Designing a minibinder against Priestia holo-ACP synthase

The target was holo-ACP synthase from Priestia.

Target sequence: MIIGTGIDLEPIARIENLIKRYEDSELEMIFTKDELKQCRTALNPGLYYTICFSTKESVGKSLGTGLSDINWIDIEAIIFKDKVRVNLYNNAERILKLNRITKIVINWEIIDRHVLTTAIASR

Starting binder, 76 residues: QDERYKFKVEKLVERFESFVRSALQNAHDSGKVIRKLFKRIFEQFDDPEEIKKAYEMLEKAIRDLFRRRRFDFYFQ

Folding the sequences together gives this model.
């Protein structure tokens, strides 16, 4: 039973500029330590950062109301080949449990130097 | 099932492609990528009622795309 959906479209260049501007302490407010490690070791770090950022947006939208209480690091993206999975923490995890969401399916594609992500949350 | 699924997917692709063209300056052949994405999404569902709900919720999400939620942690 589908509970929520989210779509996000993110320019890769925007995220690449964000990464250049911020120090590690600032980036750690947006990306978890595991996300940073994964993205920095990727063959295309700019793409991986953008997938992580866009996944946070689309997954956050899929969770519904109360999203202003969710921090960036409460949604952690795990990229494996062509798949993305998420770990949810704190308020994001609480909202997932309140809505009895058992699965979040994430897809992504590249369109014209943007990352397009979709998230479908289902019971 | 297949015919209703295919018809709904094509309509959703057309709507999203029109939206992407209005939002991106150089998205000439975005329809192929969008069609691939939605095919992959809808292949996950066999139940016609889930397909219908997925279509309705994705259509809403497309309409709300530029109302991208910002996490307010840094802007409060």
């Amino acid at each position: 039973m589908i509970i929520g959906t989210g779509i996000d479209l993110e320019p890769i260049a925007r995220i690449e500029n964000l990464i250049k501007r911020y120090e590690d302490s600032e980036l750690e407010m947006i990306f978890t330590k595991d996300e940073l490690k994964q993205c920095r070791t990727a063959l295309n770090p700019g793409l991986y950062y953008t997938i992580c950022f866009s996944t946070k947006e689309s997954v956050g939208k899929s969770l519904g109301t109360g999203l202003s209480d969710i921090n960036w690091i409460d949604i952690e993206a795990i990229i494996f080949k062509d798949k993305v999975r998420v770990n949810l923490y704190n308020n994001a995890e609480r909202i997932l449990k309140l809505n009895r969401i058992t699965k979040i399916v994430i897809n992504w594609e590249i369109i014209d130097r943007h990352v397009l992500t979709t998230a479908i949350a289902s019971r | 099932q297949d015919e209703r699924y295919k018809f709904k997917v094509e309509k959703l692709v057309e709507r999203f492609e029109s939206f992407v063209r209005s939002a991106l300056q150089n998205a000439h052949d975005s329809g192929k990528v969008i069609r691939k994405l939605f095919k992959r999404i809808f292949e996950q569902f066999d139940d016609p009622e889930e397909i219908k709900k997925a279509y309705e919720m994705l259509e809403k999400a497309i309409r709300d795309l530029f109302r991208r939620r910002r996490f307010d942690f840094y802007f409060q």

All structures here were modelled, and every effect on binding is a prediction drawn from them, not a measurement.

Relative to the starting design, A54I was predicted to make a better binder. The alanine, in the binder's third helix, only grazed target I2, whereas isoleucine rested against both I2 and I120. The larger nonpolar side chain probably filled spare room beside them. This variant became the running best.

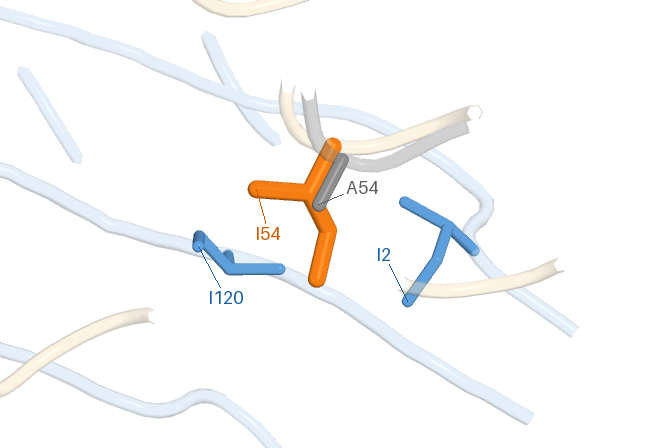
A54I beside target I2 and I120, with the old side chain gray, the new one orange and target residues blue. These views use one predicted model apiece and draw its polar contacts as dashes; the description keeps to bonds found in a majority of the models.

The variant with K36A and L58F was classed as reducing predicted affinity. Alanine removed a salt bridge from the binder's second helix to target E109. Phenylalanine, in the third helix, extended leucine's contact with target I7 to T5, T118 and I120. The lost charge pair or a crowded ring could have been responsible, and neither edit was kept.

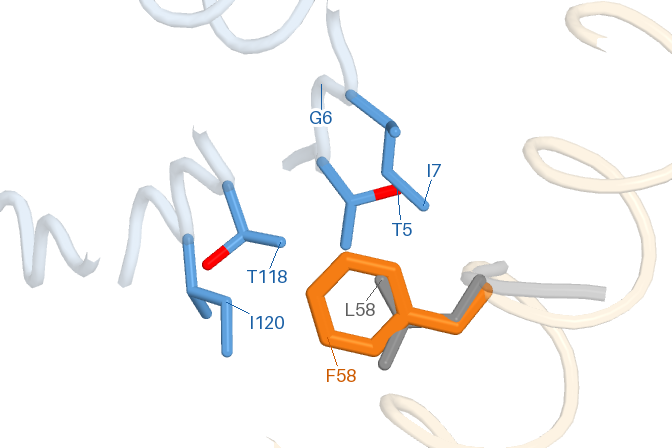
L58F with target T5, G6, I7, T118 and I120.

In the model, I41M, F45M and K53M together rendered the binder far less sticky, with no reliable placement on the target. Binder I41 had touched target N107 and T118, the loop residue F45 had covered I2, V105 and I120, and K53 had leaned on I2. Flexible methionines may have matched this surface poorly, but no single edit could be blamed.

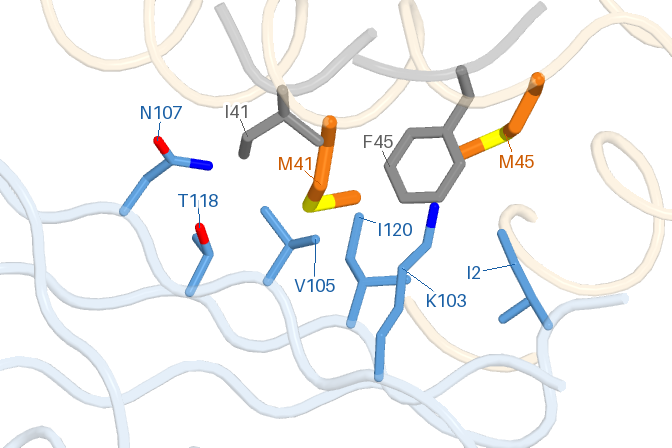
F45M and I41M with target I2, K103, V105, N107, T118 and I120.

Introduced into the running best, L37I, E50D and F71A produced no net change in predicted binding. Isoleucine, in the second helix, kept leucine's contacts with target N107, E109 and L116 and added W108. The shorter aspartate lost a hydrogen bond to the backbone of target M1, while position 71 stayed off the target. Small effects may have cancelled, and the edits were dropped.

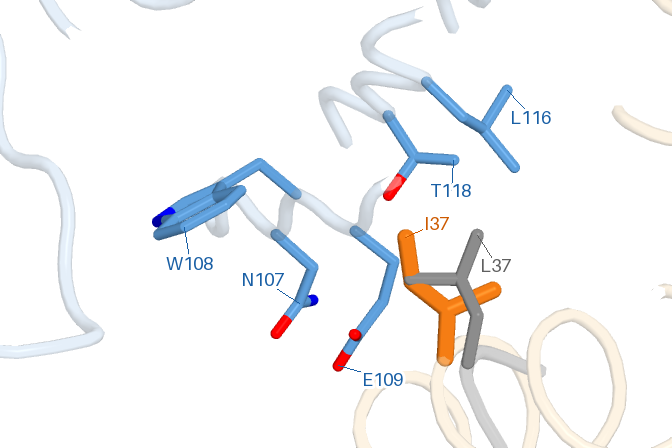
L37I with target N107, W108, E109, L116 and T118.

Compared with the running best, F75A gave an equivalent predicted binder. The ring near the binder's C-terminus had lain against target Y22 and I30, and alanine made no lasting contact. Those interactions apparently contributed little. The edit was not kept.

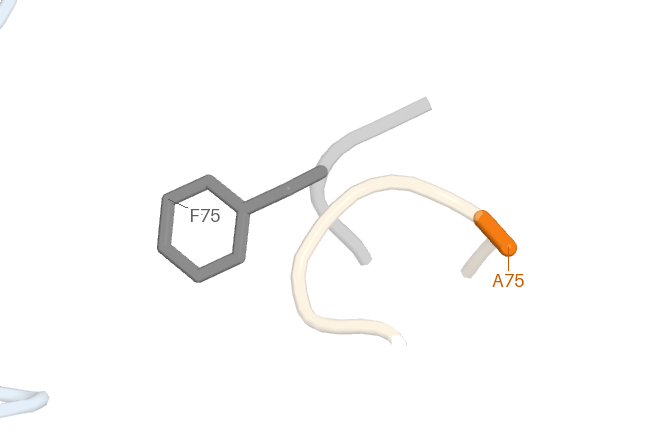
F75A, with the old binder laid onto the new pose and no target residue near enough to draw.

The variant with M57K and F71A was predicted to be affinity-neutral. Lysine, in the third helix, preserved methionine's contacts with target G4 and T5 and also reached I2, perhaps because its long hydrocarbon stem could stand in for methionine. Position 71 again had no partner. The running best was unchanged.

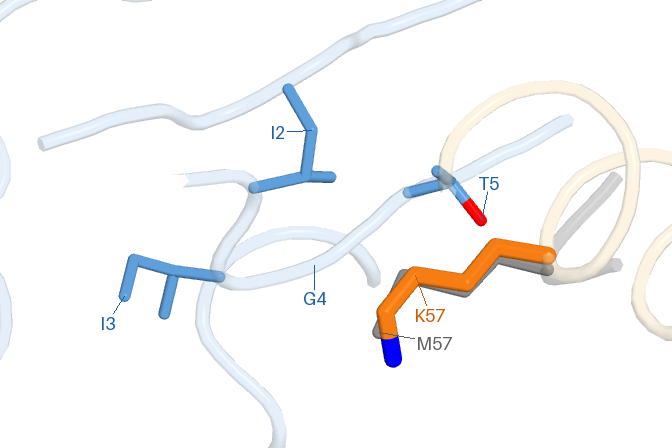
M57K with target I2, I3, G4 and T5.

As modelled, L24M, L37M and R69E left the binder about as sticky as before. In the binder's loop, M24 traded target D112 for L9 and I111 while keeping H114, and M37 traded target N107 for T118. Reversing the charge at 69 erased salt bridges to target D8, E10 and E57, so these were either dispensable or offset by the other edits. None was retained.

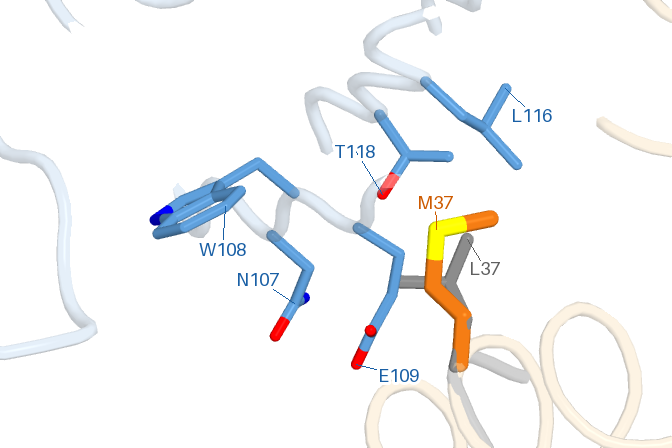
L37M with target N107, W108, E109, L116 and T118.

Added to the running best, F71W produced no net change in computed binding. Neither ring at this third-helix position stayed in contact with the target, which probably explains why extra bulk did little. The edit was set aside.

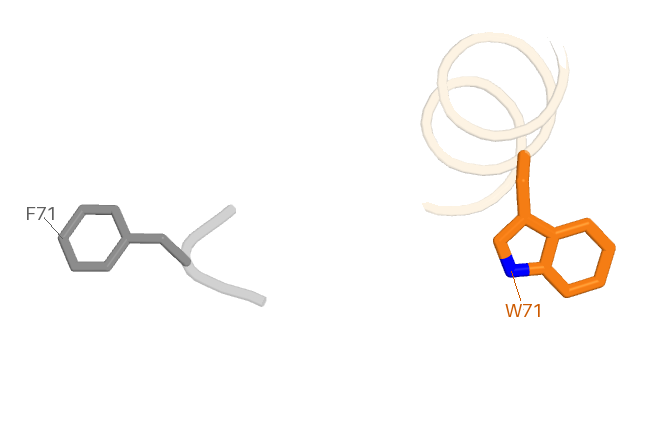
F71W, with the old binder laid onto the new pose and no target residue close enough to show.

Relative to the running best, L37R, I54H and R69Y made a far poorer predicted binder, whose position on the target was uncertain. The edits put a charge where leucine had met target L116, placed a polar ring where isoleucine had met I2 and I120, and removed the arginine's salt bridges. Burying polar groups is costly and was a plausible cause, though the edits were not separated.

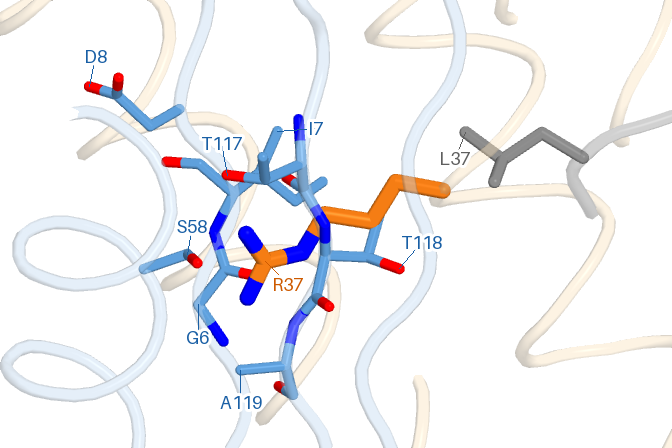
L37R, with the variant laid onto the earlier design's pose, near target G6, I7, D8, S58, T117, T118 and A119.

The I34K variant was classed as strongly reducing predicted affinity, and no dependable complex emerged. The isoleucine, in the second helix, had sat against target I111. Lysine probably brought an unpaired charge into a nonpolar contact, and it may also have disturbed the binder's own fold.

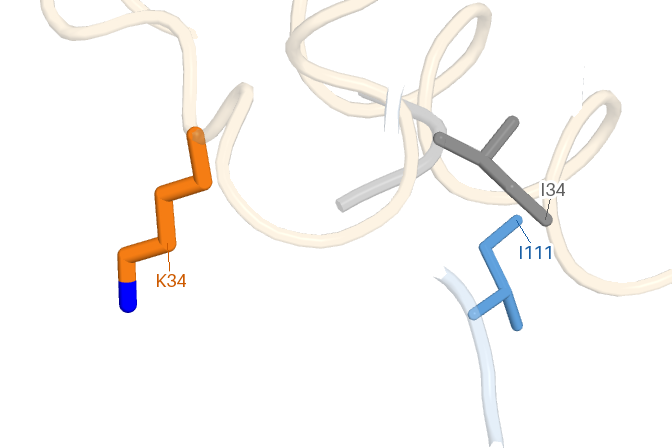
I34K beside target I111, with the variant laid onto the earlier design's pose.

In the prediction, E50R and L65K rendered the binder much less sticky and left its docking unresolved. Both lay in the third helix, where E50 had hydrogen-bonded to the backbone of target M1 and L65 had rested on target I7 and D8. A positive charge might be unwelcome either by the target's N-terminus or over nonpolar I7.

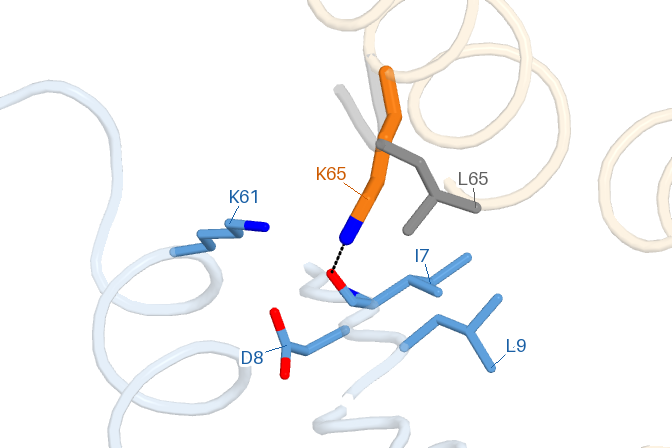
L65K with target I7, D8, L9 and K61.

Introduced into the running best, L58Q produced a loss in predicted binding. Glutamine still touched target I7, as leucine had. The likely difference was chemical, since an amide pressed against a hydrocarbon gives up water without gaining a hydrogen-bond partner. Leucine stayed.

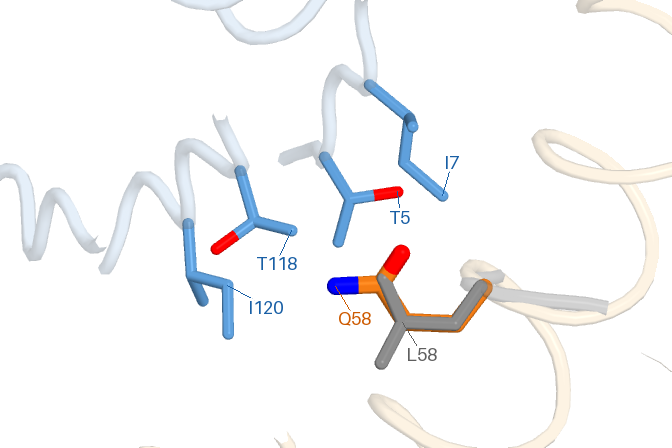
L58Q with target T5, I7, T118 and I120.

Compared with the running best, G31K and I62M made a better predicted binder. Position 31, in the second helix, touched the target neither before nor after, although replacing glycine can steady a helix. In the third helix, methionine settled against target I7, which isoleucine had only brushed. Binder F66 also gained contact with target L9, and binder R69 hydrogen-bonded to target H114. Either edit could have helped, and both were carried forward.

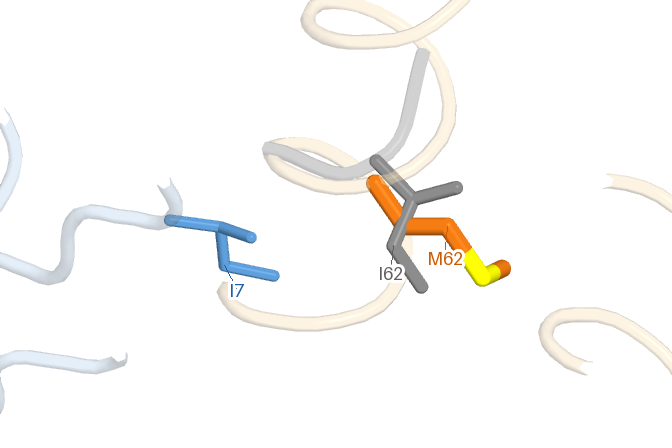
I62M beside target I7.

The variant with L24F, L37I and I41G was predicted to be affinity-enhancing. Phenylalanine kept the loop's contacts with target D112 and H114 and added L9 and I111. Binder I37 extended its reach to target T117 and T118, while glycine at 41 gave up close contact with N107 and T118. Losing that side chain may have let the second helix sit closer, consistent with new contacts from binder S30 to target I111 and binder F38 to target I7. L37I had brought no net gain in different company, and the credit here belonged to the group. This became the running best.

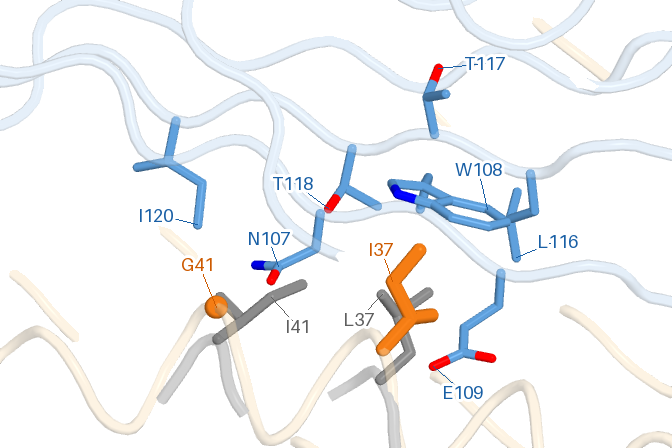
L37I and I41G with target N107, W108, E109, L116, T117, T118 and I120.

In the model, F38N, A61E and R69N made the binder far less sticky, with no trustworthy binding arrangement. Binder F38 and A61 had both lain against target I7, and R69 had hydrogen-bonded to target H114. Surrounding I7 with polar groups was a likely problem, as with L58Q, though the edits' separate effects were unknown.

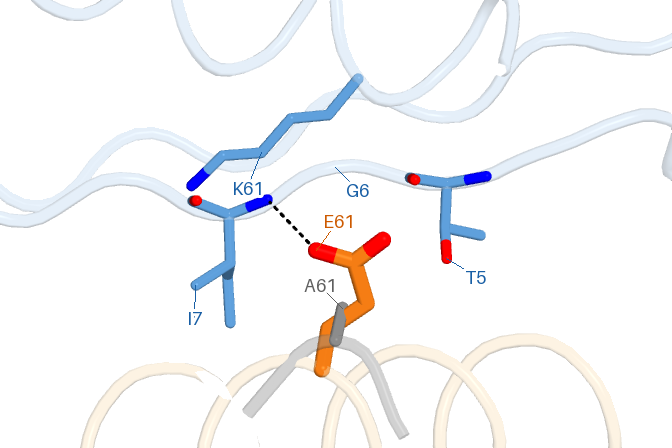
A61E with target T5, G6, I7 and K61.

Placed in the running best, V33I, R40F and D72E produced a large loss in predicted binding, and the complex could not be modelled reliably. In the second helix, V33 had touched target E109 and I111, and R40 had formed a salt bridge with E109. Binder D72 had no persistent partner. This variant alone could not distinguish crowding at 33 from the lost charge at 40 or an indirect effect at 72.

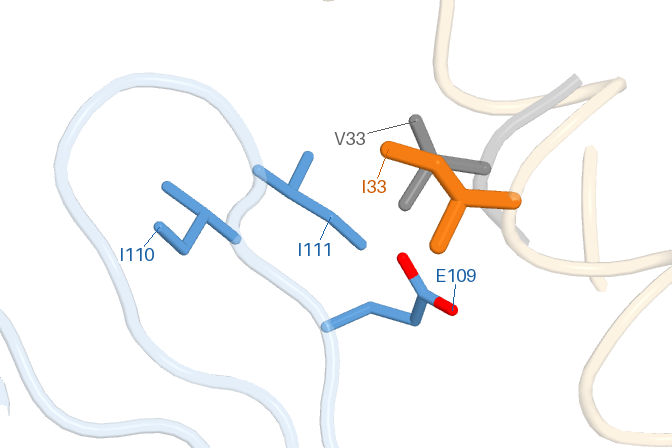
V33I with target E109, I110 and I111.

Relative to the running best, D72E alone made a poorer predicted binder. Neither acid at this third-helix position held a contact with the target, so direct interactions did not explain the result. Binder L65 lost touch with target D8 and binder F66 with target L9, hinting at a shift in the helix. Aspartate was kept.

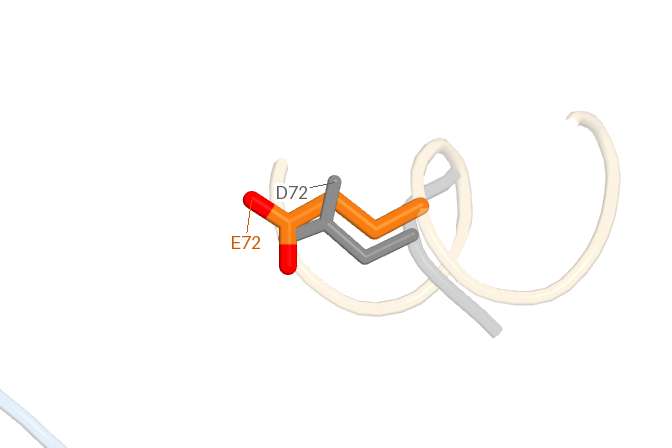
D72E, with no target residue near enough to draw.

The variant with R40F, L58Q and L65V was classed as sharply reducing predicted affinity. Phenylalanine lay against target N107 but could not replace the salt bridge to E109. Glutamine again put a polar group on target I7, and valine kept I7 while exchanging D8 for L9. Binder F24 and V33 also lost contact with target I111. L58Q had already hurt alone, but it need not have caused the whole loss.

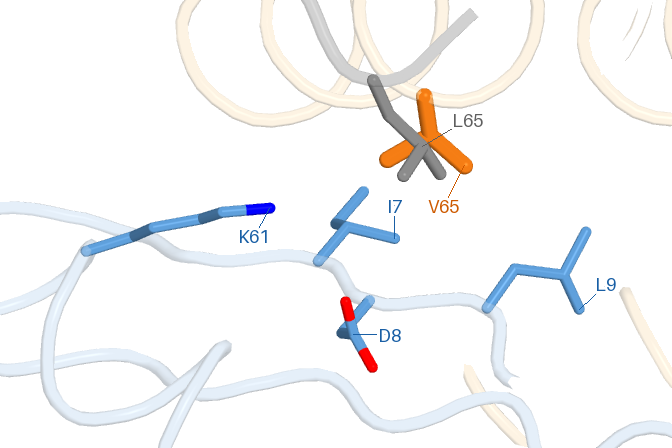
L65V with target I7, D8, L9 and K61.

As modelled, R40F alone rendered the binder far less sticky, and no credible bound structure was found. It replaced a positive partner of target E109 with an uncharged ring. All the variants containing R40F fared far worse, which suggested that this salt bridge mattered greatly, although the ring's bulk may also have interfered.

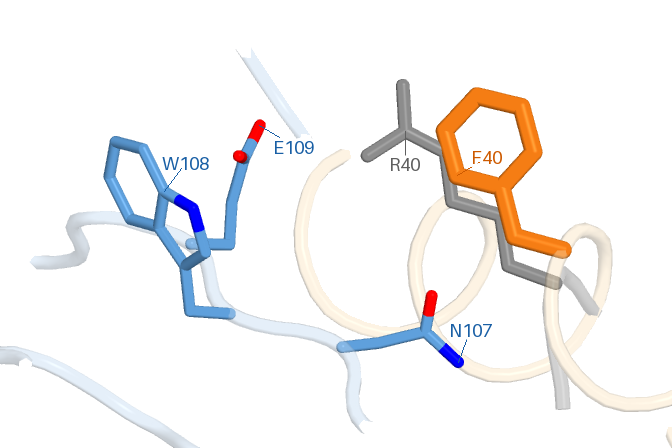
R40F with target N107, W108 and E109.

The overall best design carried L24F, G31K, L37I, I41G, A54I and I62M. It was predicted to bind far better than the starting design, with a confidently modelled interface.

Final sequence: QDERYKFKVEKLVERFESFVRSAFQNAHDSKKVIRKIFKRGFEQFDDPEEIKKIYEMLEKAMRDLFRRRRFDFYFQ

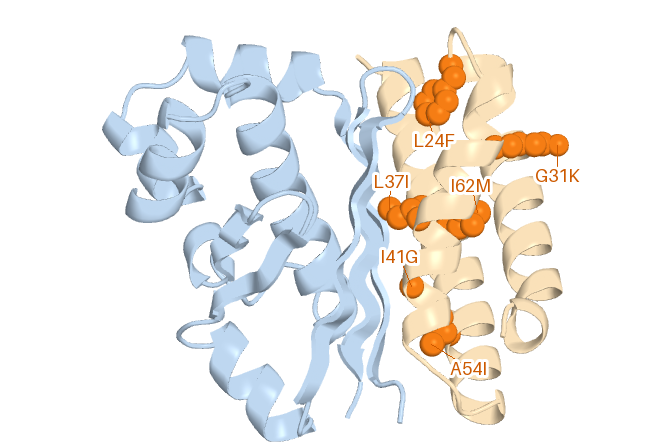
The final complex, with the target pale blue, the binder pale orange and side chains that differ from the start as orange spheres.

Taken together, the predictions favored a binder that covered the target's strands with nonpolar side chains. The clearest cases were isoleucine at binder 54 against target I2 and I120, isoleucine at 34 against target I111, and leucine at 58 against target I7. Binder F38, A61 and L65 also covered I7, and F45 lay over target V105 and I120. Phenylalanine at 24, isoleucine at 37, glycine at 41, lysine at 31 and methionine at 62 were favored only as parts of combinations.

Among charged residues, the predictions most clearly favored arginine at binder 40, paired with target E109, with weaker evidence for the neighboring K36. They also preferred aspartate to glutamate at 72, for unclear reasons, while the rings at 71 and 75 appeared dispensable. The changes to avoid, by these predictions, were removing R40's charge and placing polar or charged side chains against target I7 and I111.